How can a binder hold a surface where charges of both signs sit among greasy patches, aromatic rings and stretches of exposed backbone? That is the problem posed by one face of the target, a DUF952 domain-containing protein from Xanthomonadales. The binder is an antibody Fv, a heavy-chain and a light-chain variable domain. Every structure and every effect on binding described here is computed, not measured in an experiment.

Target sequence: MITSSGPRPAHIFHFADATQWAEQRLCGEYAPPGWEREGFIHCATAEQIPGVAQRHLQGRTNLLRLTLAAADLGDCLRYDWSEASGDWYPHVYSPIPVSAVCAAEIFLPEQGSVA
Starting binder: VH: QVQLQQSDAELVKPGASVKISCKASGYIYTNYWIHWVKQKPEQGLEWIGYIFVDDGKTKYNEKFKGKATLTADKSSSTAYMQLNSLTSEDSAVYFCKMQGGDYWGQGTTLTVSS VL: DIVMTQSQKFMSTSLGNRVSVTCKASQNVGNRLAWFQQKPGQSPKTLIYSATNRDSGVPDRFTGSGSGTDFTLTINNVQSEDLAEYFCQQSPFGTYTFGGGTKLEIK

Predicted complex (target, then binder):
Amino acid sequence: MITSSGPRPAHIFHFADATQWAEQRLCGEYAPPGWEREGFIHCATAEQIPGVAQRHLQGRTNLLRLTLAAADLGDCLRYDWSEASGDWYPHVYSPIPVSAVCAAEIFLPEQGSVA
Amino acid sequence: QVQLQQSDAELVKPGASVKISCKASGYIYTNYWIHWVKQKPEQGLEWIGYIFVDDGKTKYNEKFKGKATLTADKSSSTAYMQLNSLTSEDSAVYFCKMQGGDYWGQGTTLTVSS
Amino acid sequence: DIVMTQSQKFMSTSLGNRVSVTCKASQNVGNRLAWFQQKPGQSPKTLIYSATNRDSGVPDRFTGSGSGTDFTLTINNVQSEDLAEYFCQQSPFGTYTFGGGTKLEIK
């Protein structure tokens, strides 16, 4: 469980379109198209995945769950309060270096799990 | 609506220092990253660095280390850039830009003249 | 470090024409490239993000294309208000880099 004052997990997760991931990893960094409008990339802790999948991922196909090493994101990783969800969510304020990605696994949002 | 208001134009002598401010208002989100950008006539744009206003963490373009110092005051939502040891090469328009969205300050013209 | 190069510093055209502004990255940046417009005396304004996506309120006559190292901003049906400087921008991890800019003149 994550609070404003609690410990932060060593790994966080981002849900990427598999085609975008495949194309962008060749250049060493990844960001979902349009991330610039908010100024950060949406991520989730392991505990937040079921809620994210239910609210935002239903019906989506071609998804990968990227596992990110928080230590490799440095000061670009911030936790921001979400009024809608009543929780603190990890946001990455830059493109994600591929070197920070520990795993990329096919994600099945209706099952809430990796394949 | 988010607005970035910068301090007024400055005319200063070589060797002096100047401190340019960038006050943010109308924030509805937590992205307090402020970038600073230099624009000389005919030379385009150069990124100077960023500051996270909430905790003052910074990163600098190597070219501007020692020249620029970024600070912030969270209580007033204001970011600052100090430029030291001014020369004519520092004459430029300086912009602040919020991380995210298309929010730029109006620019601060710095003229370094003897 | 990634260098963004706009080889055309100045371009001149007439109303209604089509112009293309080019930008070359020194290494593969995927689709992570933005185009900005700066009119005289104004702050820059985003036109295109992620190489091809128009920002809110940008007319359809502005089109971004390309990926990897070669990128193009195309302006169809050039209007008098398009008198501006256009530059590309890339945001590598935790930084920004800009192209040198292309000034568009309208005859």

Residues are numbered sequentially along each chain. On the target, R37 and R78 are positive, E29, E36 and D75 are negative, and P33, P95 and Y93 offer greasy or aromatic surface. In the starting model, heavy-chain D55 pairs with the target's R78 and K57 with its D75, while light-chain R32 pairs with its E29. Each mutant below is built on the incumbent, the best design so far.

## Mutant 1: light-chain V29I and D55E

Problem: V29, in CDR-L1, grazes the target's C27, and D55, in CDR-L2, grazes its R37. The substitutions V29I and D55E each lengthen a side chain while keeping its character. Is there any predicted binding penalty from the pair?

Solution: None, and no predicted bonus either; the incumbent stays. The pose shifts, and neither I29 nor E55 keeps a steady contact with the target. The old contacts were slight, so there was probably little to lose.

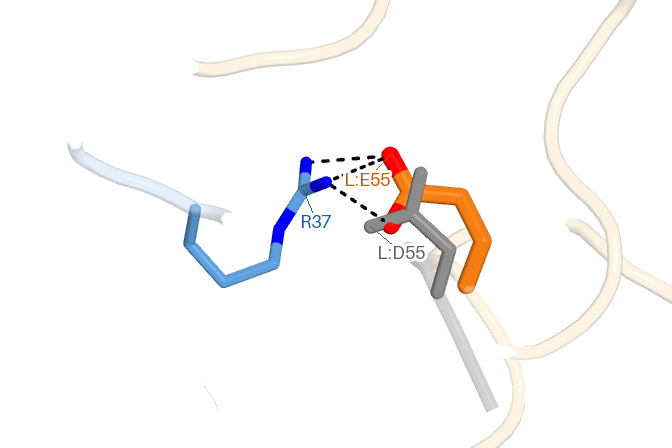
Light-chain D55E near the target's R37, with the old side chain in gray, the new one in orange and the target in blue. Throughout, dashed lines are the polar contacts of just the one model drawn; only those that persist from model to model count as bonds in the text.

## Mutant 2: heavy-chain Y29F and light-chain N28L

Problem: Y29, in CDR-H1, has no steady contact with the target. N28, in CDR-L1, packs against the target's C27. Y29F removes a hydroxyl, and N28L replaces a polar side chain with a greasy one. Good or bad for predicted binding?

Solution: Bad, and by a large margin, so the incumbent is kept. The model settles on no trustworthy pose, which leaves no new contacts to read. The contacts do not explain the size of the drop, nor which substitution causes it.

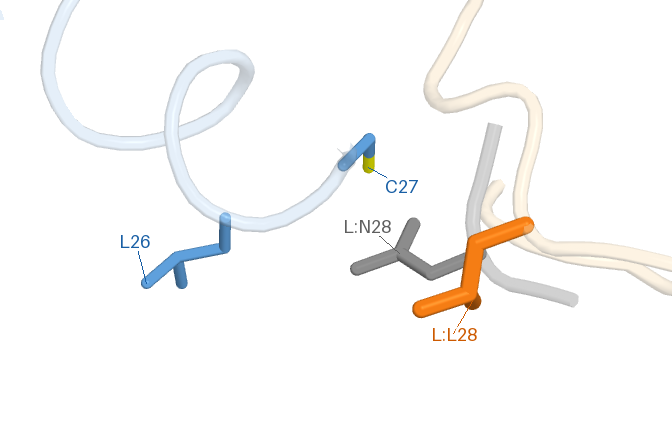
Light-chain N28L beside the target's L26 and C27.

## Mutant 3: heavy-chain D55E and light-chain Y49T

Problem: D55, in CDR-H2, forms a salt bridge with the target's R78. Y49, a light-chain framework residue, packs on the target's G34 and R37 and hydrogen-bonds to R37. Suppose D55E and Y49T were present. Would this be a poorer predicted binder of the target?

Solution: Yes, a plainly poorer one, and the incumbent remains. E55 still forms the salt bridge with R78, but T49 now packs only on the target's E36. Threonine is small and has no ring, so it probably covers less of this surface than tyrosine does.

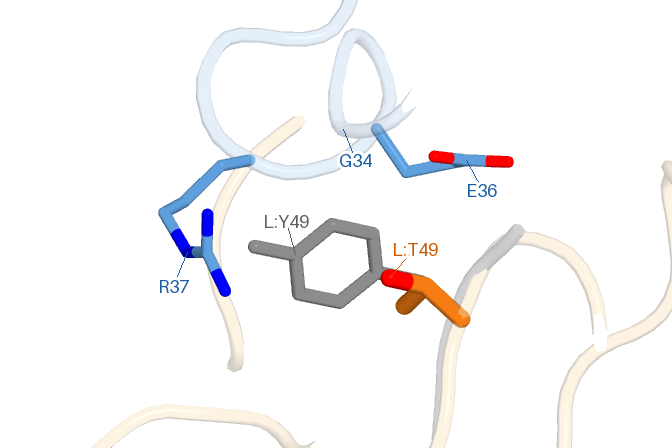
Light-chain Y49T near the target's G34, E36 and R37.

## Mutant 4: light-chain R32F and S50E

Problem: R32, in CDR-L1, packs on the target's E29 and P95 and forms a salt bridge with E29. S50, in CDR-L2, packs on P33 and hydrogen-bonds to E36 and to the backbone of G34. R32F trades charge for a ring; S50E adds a negative charge. Does the model expect a binding penalty?

Solution: Yes, a large one, so neither substitution is carried forward. No pose is reliable enough to show what F32 or E50 touches. One likely difficulty is E50, whose negative charge would sit near the target's E36, but the pair is not separated here.

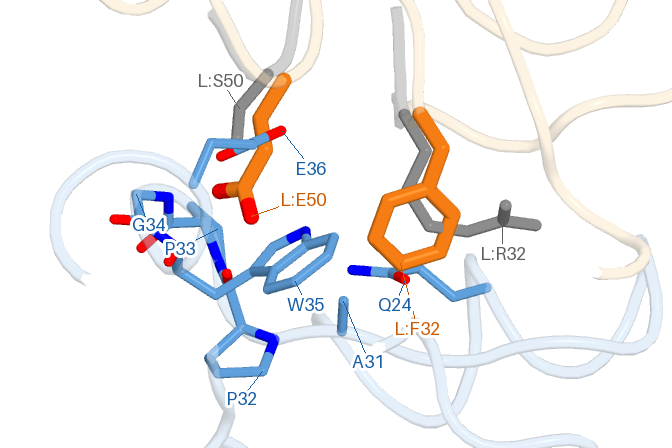
Light-chain R32F and S50E, laid onto the earlier design's pose, near target residues including A31, P33, G34 and E36.

## Mutant 5: heavy-chain N31F and Y50N

Problem: N31, in CDR-H1, lightly touches the target's Y93, and Y50, in CDR-H2, lightly touches its C76. N31F brings in an aromatic ring, while Y50N takes one away. Good or bad for predicted binding?

Solution: Bad, though not drastically; the incumbent holds its place. F31 makes only light contact with the target's D80 and Y93, N50 has no steady contact, and heavy-chain W33 no longer packs on C76. The shorter N50 may leave this part of the interface less well filled.

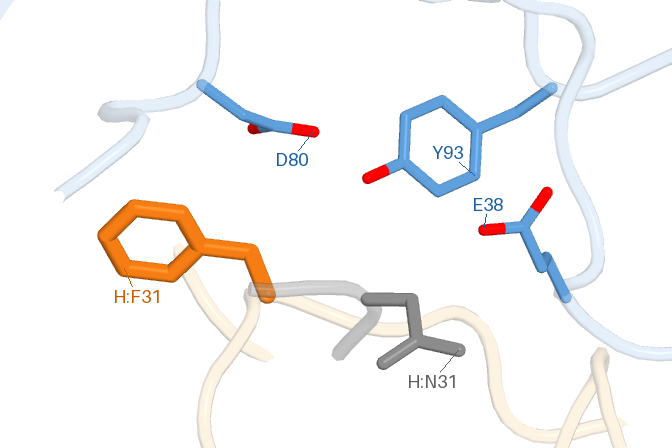
Heavy-chain N31F near the target's E38, D80 and Y93.

## Mutant 6: heavy-chain Y50F and G101P

Problem: Y50 again grazes the target's C76. G101, in CDR-H3, bonds backbone to backbone with the target's E36 and R37. Y50F removes only a hydroxyl, whereas G101P puts a rigid ring into the loop. With both present, would the model see a poorer binder?

Solution: Yes, a far poorer one, and the incumbent is unchanged. The predicted pose is too uncertain to give contacts for F50 or P101. Proline is stiffer than glycine and less able to hydrogen-bond through its backbone, which may undermine the pairing with E36 and R37.

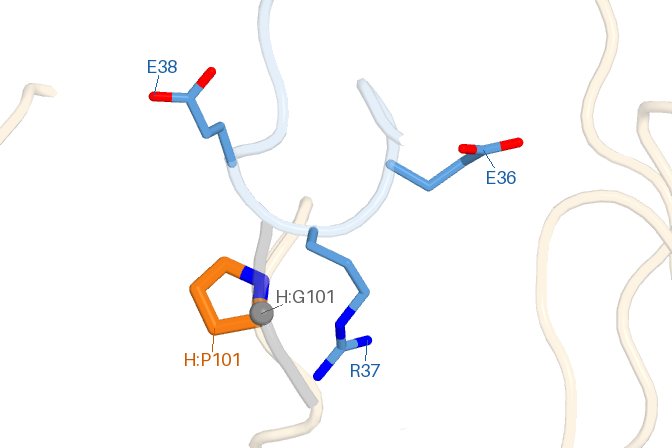
Heavy-chain G101P beside the target's E36, R37 and E38.

## Mutant 7: heavy-chain N31I and F52W

Problem: N31 touches the target's Y93 only lightly, while F52, in CDR-H2, packs on its R78. N31I makes the first position greasy, and F52W enlarges the ring at the second. Is a binding penalty predicted?

Solution: Yes, a severe one, so the incumbent survives. The model gives no dependable placement for I31 or W52. Tryptophan is bulkier than phenylalanine and may not fit the same space, but that remains a guess.

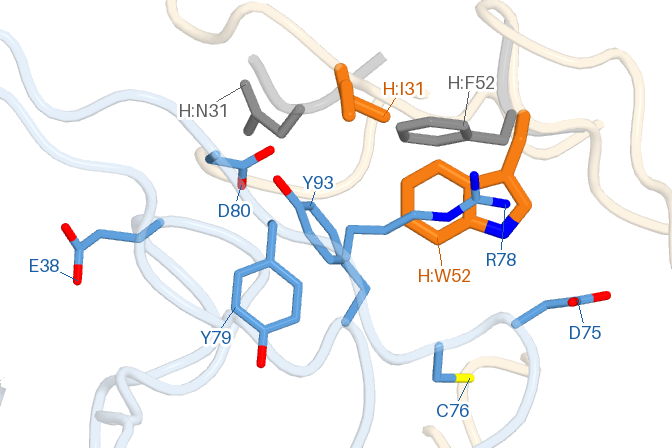
Heavy-chain N31I and F52W, laid onto the earlier design's pose, near target residues including R78, D80 and Y93.

## Mutant 8: heavy-chain G101D and light-chain G94S

Problem: G101 supplies the backbone pairing with the target's E36 and R37. G94, in CDR-L3, lightly touches the target's S94. G101D and G94S each give a glycine a polar side chain. Good or bad for predicted binding?

Solution: Bad, by a clear margin; the incumbent stays in place. The binder adopts a different pose, in which D101 only brushes the target's S4 and the light chain's new S94 has no steady contact. A side chain at position 101 may prevent the close backbone approach that glycine allows.

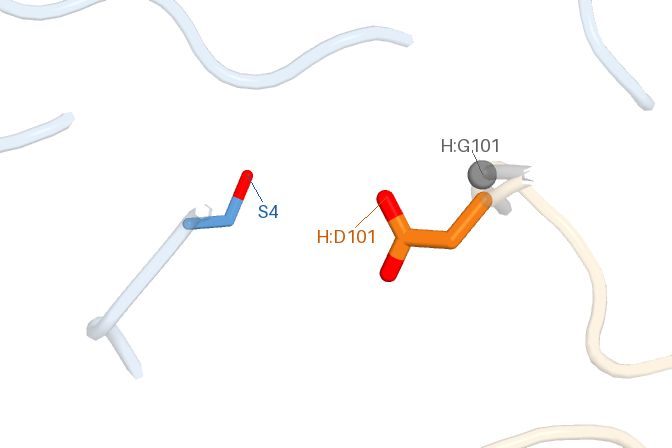
Heavy-chain G101D near the target's S4, with the old binder laid onto the new pose.

## Mutant 9: light-chain P92S and F93L

Problem: Both residues sit in CDR-L3. P92 lightly touches the target's E29. F93 hydrogen-bonds to E29 through its own backbone, and its ring packs on C76, S94 and P97. P92S adds polarity, and F93L swaps the ring for a smaller greasy side chain. Would this become a poorer predicted binder?

Solution: No, a better one, and both substitutions enter the incumbent. L93 keeps the backbone hydrogen bond and now packs on E29, which S92 still touches lightly. Light-chain N28 loses its packing on C27, and S50 its hydrogen bond to the backbone of G34. The contacts do not fully explain the gain, although the smaller leucine may be easier to accommodate.

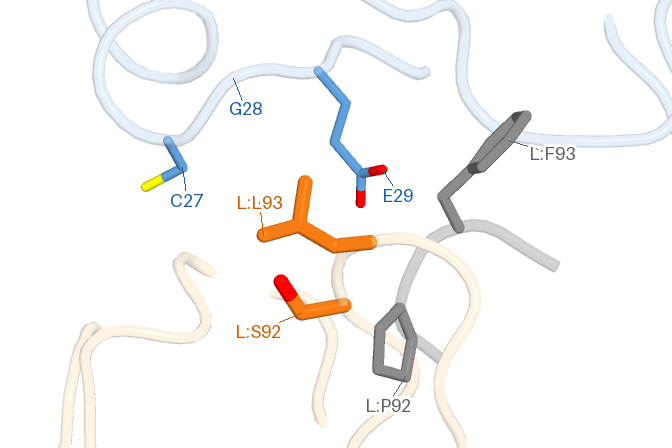
Light-chain P92S and F93L near the target's C27, G28 and E29, with the old binder laid onto the new pose.

## Mutant 10: light-chain G30S and D55E

Problem: In the new incumbent, G30, in CDR-L1, grazes the target's C27, and D55 now forms a salt bridge with R37. G30S adds a small polar side chain; D55E lengthens an acid. Does a predicted penalty follow?

Solution: Yes, a large one, and both substitutions are dropped. Yet E55 keeps the salt bridge, S30 lightly touches Q24 and C27, and light-chain N28 and S50 regain the contacts lost in the previous mutant. Nothing in these contacts explains the fall.

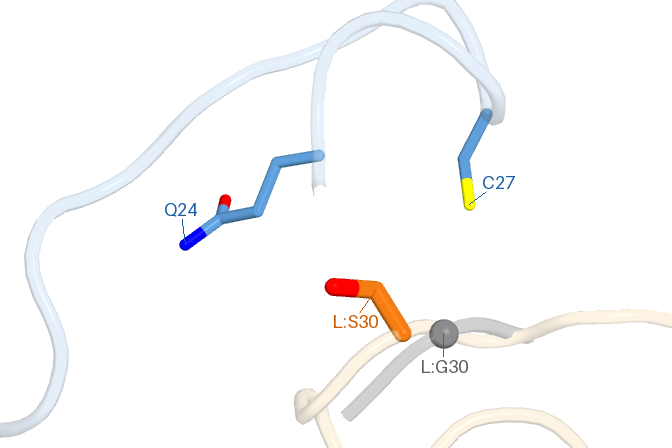
Light-chain G30S near the target's Q24 and C27.

## Mutant 11: light-chain R32M and L93F

Problem: R32 forms a salt bridge with the target's E29, hydrogen-bonds to Q24, and packs on E29 and P95. L93 packs on E29 and bonds to it through its backbone. R32M removes the charge, and L93F restores the starting ring. Good or bad for predicted binding?

Solution: Bad, to a plain degree, so L93 and R32 stay in the incumbent. The pose shifts: M32 packs on the target's L73, C76 and P97, while F93 barely reaches S99. Both residues lose their hold on E29, which probably matters, though their effects cannot be separated.

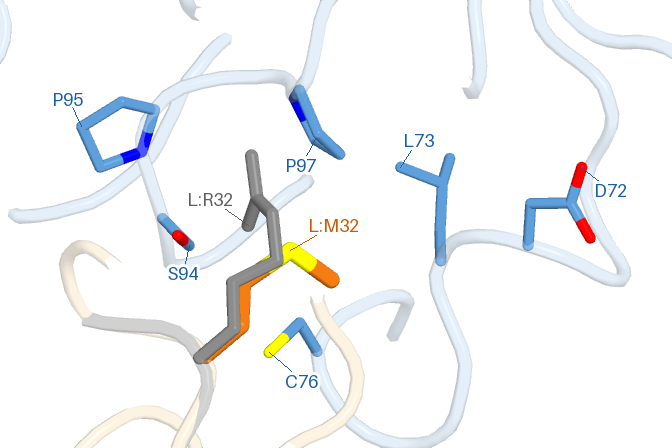
Light-chain R32M near target residues including L73, C76 and P97, with the old binder laid onto the new pose.

## Mutant 12: heavy-chain G100W and light-chain L93N

Problem: G100, in CDR-H3, runs lightly along the target's E36, R37, E38 and G39. L93 holds E29 as before. G100W introduces the largest side chain, and L93N a polar one. Does the model expect a poorer binder?

Solution: Yes, much poorer, and the incumbent is retained. In a different pose, W100 packs on the target's I2, P7, R8 and Y79, while N93 only grazes W81. So large a side chain probably cannot fit where glycine lies close to the target.

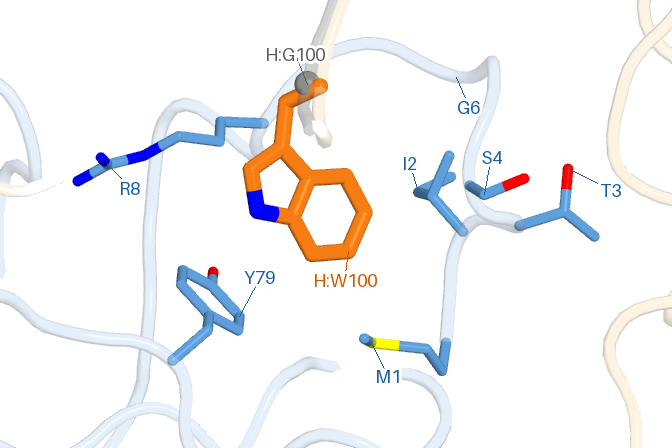
Heavy-chain G100W near target residues including I2, R8 and Y79, with the old binder laid onto the new pose.

## Mutant 13: heavy-chain W33Y and light-chain S56K

Problem: W33, in CDR-H1, packs on the target's C76 and Y93. S56, in CDR-L2, lightly touches R37. W33Y keeps an aromatic ring but makes it smaller, and S56K adds a positive charge. Is there a predicted binding penalty?

Solution: Yes, a clear one; the incumbent goes forward unaltered. The pose is different: Y33 packs on the target's A10, H11 and A71 and hydrogen-bonds to H11, while K56 finds no steady contact. Lysine may be repelled by R37, which is also positive.

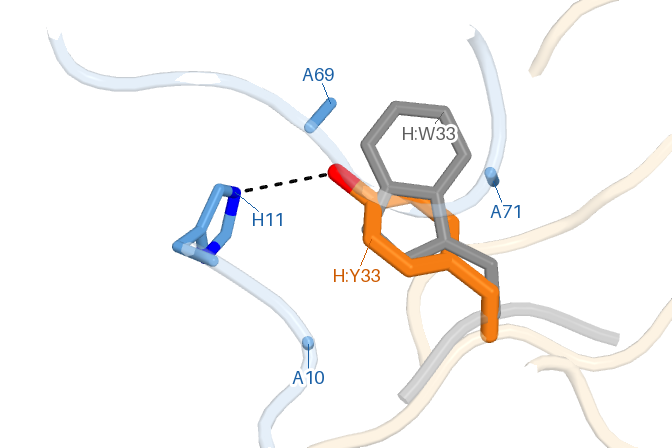
Heavy-chain W33Y near the target's A10, H11, A69 and A71, with the old binder laid onto the new pose.

## Mutant 14: heavy-chain D55N and light-chain G30S

Problem: D55 forms its salt bridge with the target's R78, and G30 grazes C27. D55N keeps nearly the same size but removes the charge; G30S returns with a new partner. Good or bad for predicted binding?

Solution: Bad, and heavily so, leaving the incumbent as it was. No credible pose emerges from which to read contacts. Neutral asparagine cannot form a salt bridge with R78, a plausible part of the loss, but G30S may contribute too.

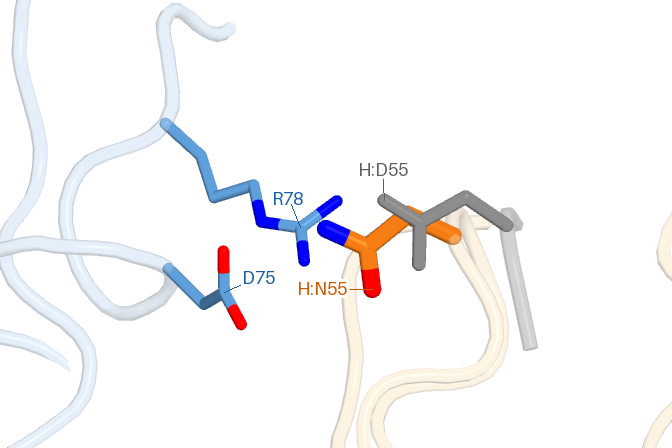
Heavy-chain D55N, laid onto the earlier design's pose, near the target's D75 and R78.

## Mutant 15: heavy-chain D55G and light-chain Y49H

Problem: D55 is again the partner of the target's R78, and Y49 packs on G34, E36 and R37. D55G removes the whole side chain, and Y49H replaces the tyrosine ring with a smaller one. Suppose both were present: a poorer predicted binder?

Solution: Yes, far poorer, so both old residues stay. The model cannot place G55 or H49 with confidence. Glycine offers R78 no charge, which may explain part of the result, but the share due to Y49H is unknown.

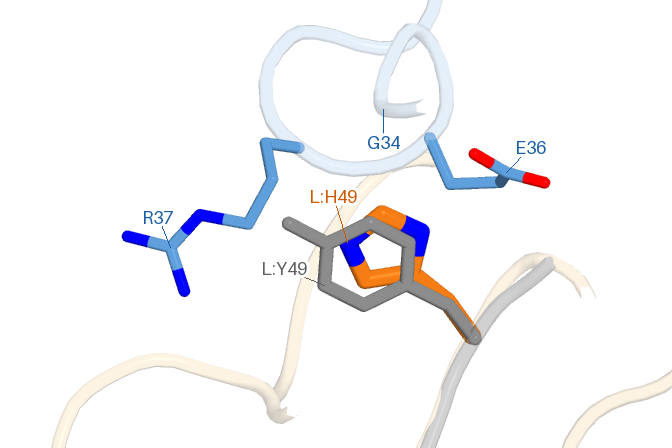
Light-chain Y49H, laid onto the earlier design's pose, near the target's G34, E36 and R37.

## Mutant 16: heavy-chain W33Y and light-chain R32L

Problem: W33 packs on the target's C76 and Y93, while R32 holds E29, Q24 and P95. W33Y reappears, now alongside R32L, which replaces a long charged side chain with a greasy one. Does the model predict a penalty?

Solution: Yes, a large one, and the incumbent stands. No pose is firm enough to show what Y33 or L32 does. Leucine has neither a charge nor a ring to offer the surface around E29 and P95, which may be a weakness.

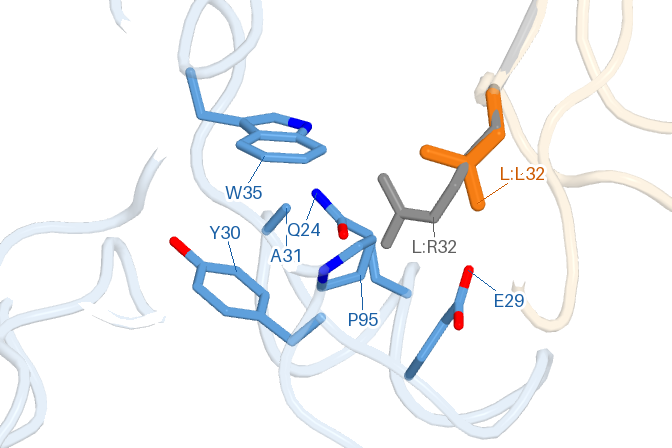
Light-chain R32L, laid onto the earlier design's pose, near target residues including Q24, E29, Y30 and P95.

## Mutant 17: heavy-chain W33P and light-chain R32F

Problem: The same two positions change again. W33P replaces the large ring that packs on the target's C76 and Y93 with a compact, rigid residue. R32F gives up the salt bridge with E29 and the hydrogen bond to Q24 for an aromatic ring. Good or bad for predicted binding?

Solution: Good, by a large margin, and both substitutions join the incumbent. P33 still packs on Y93, and F32 packs on E29, Y30, A31 and P95. Nearby, heavy-chain Y32 gains a hydrogen bond to the backbone of E38 and packing on G39 and F40. An aromatic ring probably suits the surface around Y30 and P95, but the gain belongs to the pair.

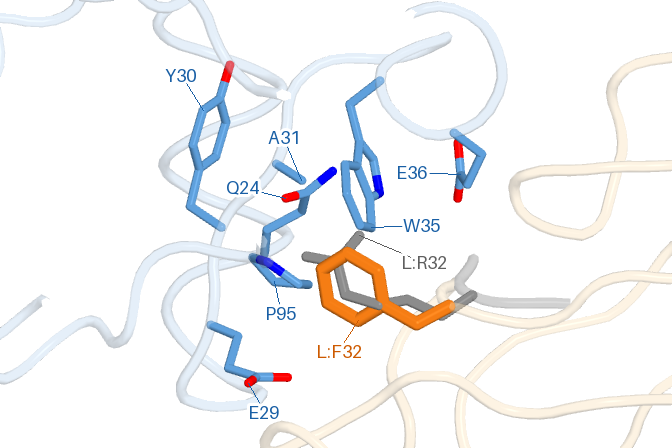
Light-chain R32F near target residues including E29, Y30, A31 and P95.

## Mutant 18: heavy-chain Y50N and F52N

Problem: Y50 lightly touches the target's C76, and F52 packs on its R78 and Y93. Both substitutions replace an aromatic ring in CDR-H2 with a short polar side chain. Would this be a poorer predicted binder?

Solution: Yes, a far poorer one, and the incumbent is kept. N52 packs on and hydrogen-bonds to R78, and N31 gains backbone hydrogen bonds to R78 and Y93. But N50 has no steady contact, D55 loses its salt bridge with R78, and Y32 loses its bond to E38 and its packing on Y93. Without the two rings, the loop is probably less well supported.

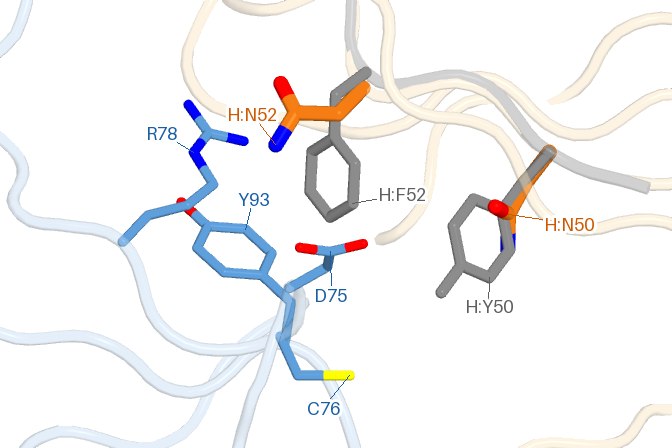
Heavy-chain Y50N and F52N near the target's D75, C76, R78 and Y93.

## What this target wants from a binder

The best design overall is the incumbent from mutant 17, predicted to be far better than the start. It carries heavy-chain W33P and light-chain R32F, P92S and F93L.

Final binder: VH: QVQLQQSDAELVKPGASVKISCKASGYIYTNYPIHWVKQKPEQGLEWIGYIFVDDGKTKYNEKFKGKATLTADKSSSTAYMQLNSLTSEDSAVYFCKMQGGDYWGQGTTLTVSS VL: DIVMTQSQKFMSTSLGNRVSVTCKASQNVGNFLAWFQQKPGQSPKTLIYSATNRDSGVPDRFTGSGSGTDFTLTINNVQSEDLAEYFCQQSSLGTYTFGGGTKLEIK

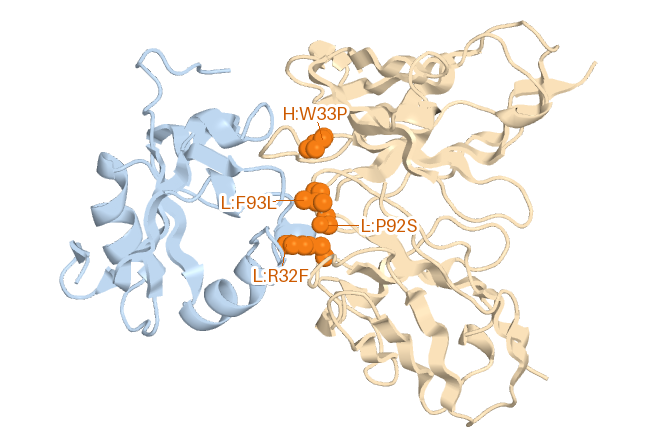
The whole final complex, with the target in pale blue, the binder in pale orange and the side chains that differ from the start as orange spheres.

On the heavy chain, the predictions favor negative charge facing the target's R78, supplied by D54 and D55, and positive K57 facing D75. At position 55, neutral N and G appear only in far worse mutants, and E keeps the salt bridge without a better result. Y50 and F52 are best left as they are, since every mutant that changes either one does worse. Y32 and P33 cover Y93 in the final model, whereas Y at position 33 fails in both its pairings. G100 and G101 should stay glycine, as the bulkier residues tried there all come with losses.

On the light chain, position 32 favors an aromatic F in the final setting, though F fails alongside S50E, and M and L fail in their own pairings. Y49 should keep its broad ring over G34, E36 and R37. S50 suits a small polar residue near E36, and D55 a negative charge for R37. At position 93, L holds E29 in the better designs, while F and N bring losses. G30S is worth avoiding, since both mutants that carry it fall far behind.

Most of these substitutions were tried in pairs, so the lessons about single positions remain tentative. Overall, the predictions favor matched charges at the arginines and D75, rings over the greasy patches, and glycine where the backbones meet.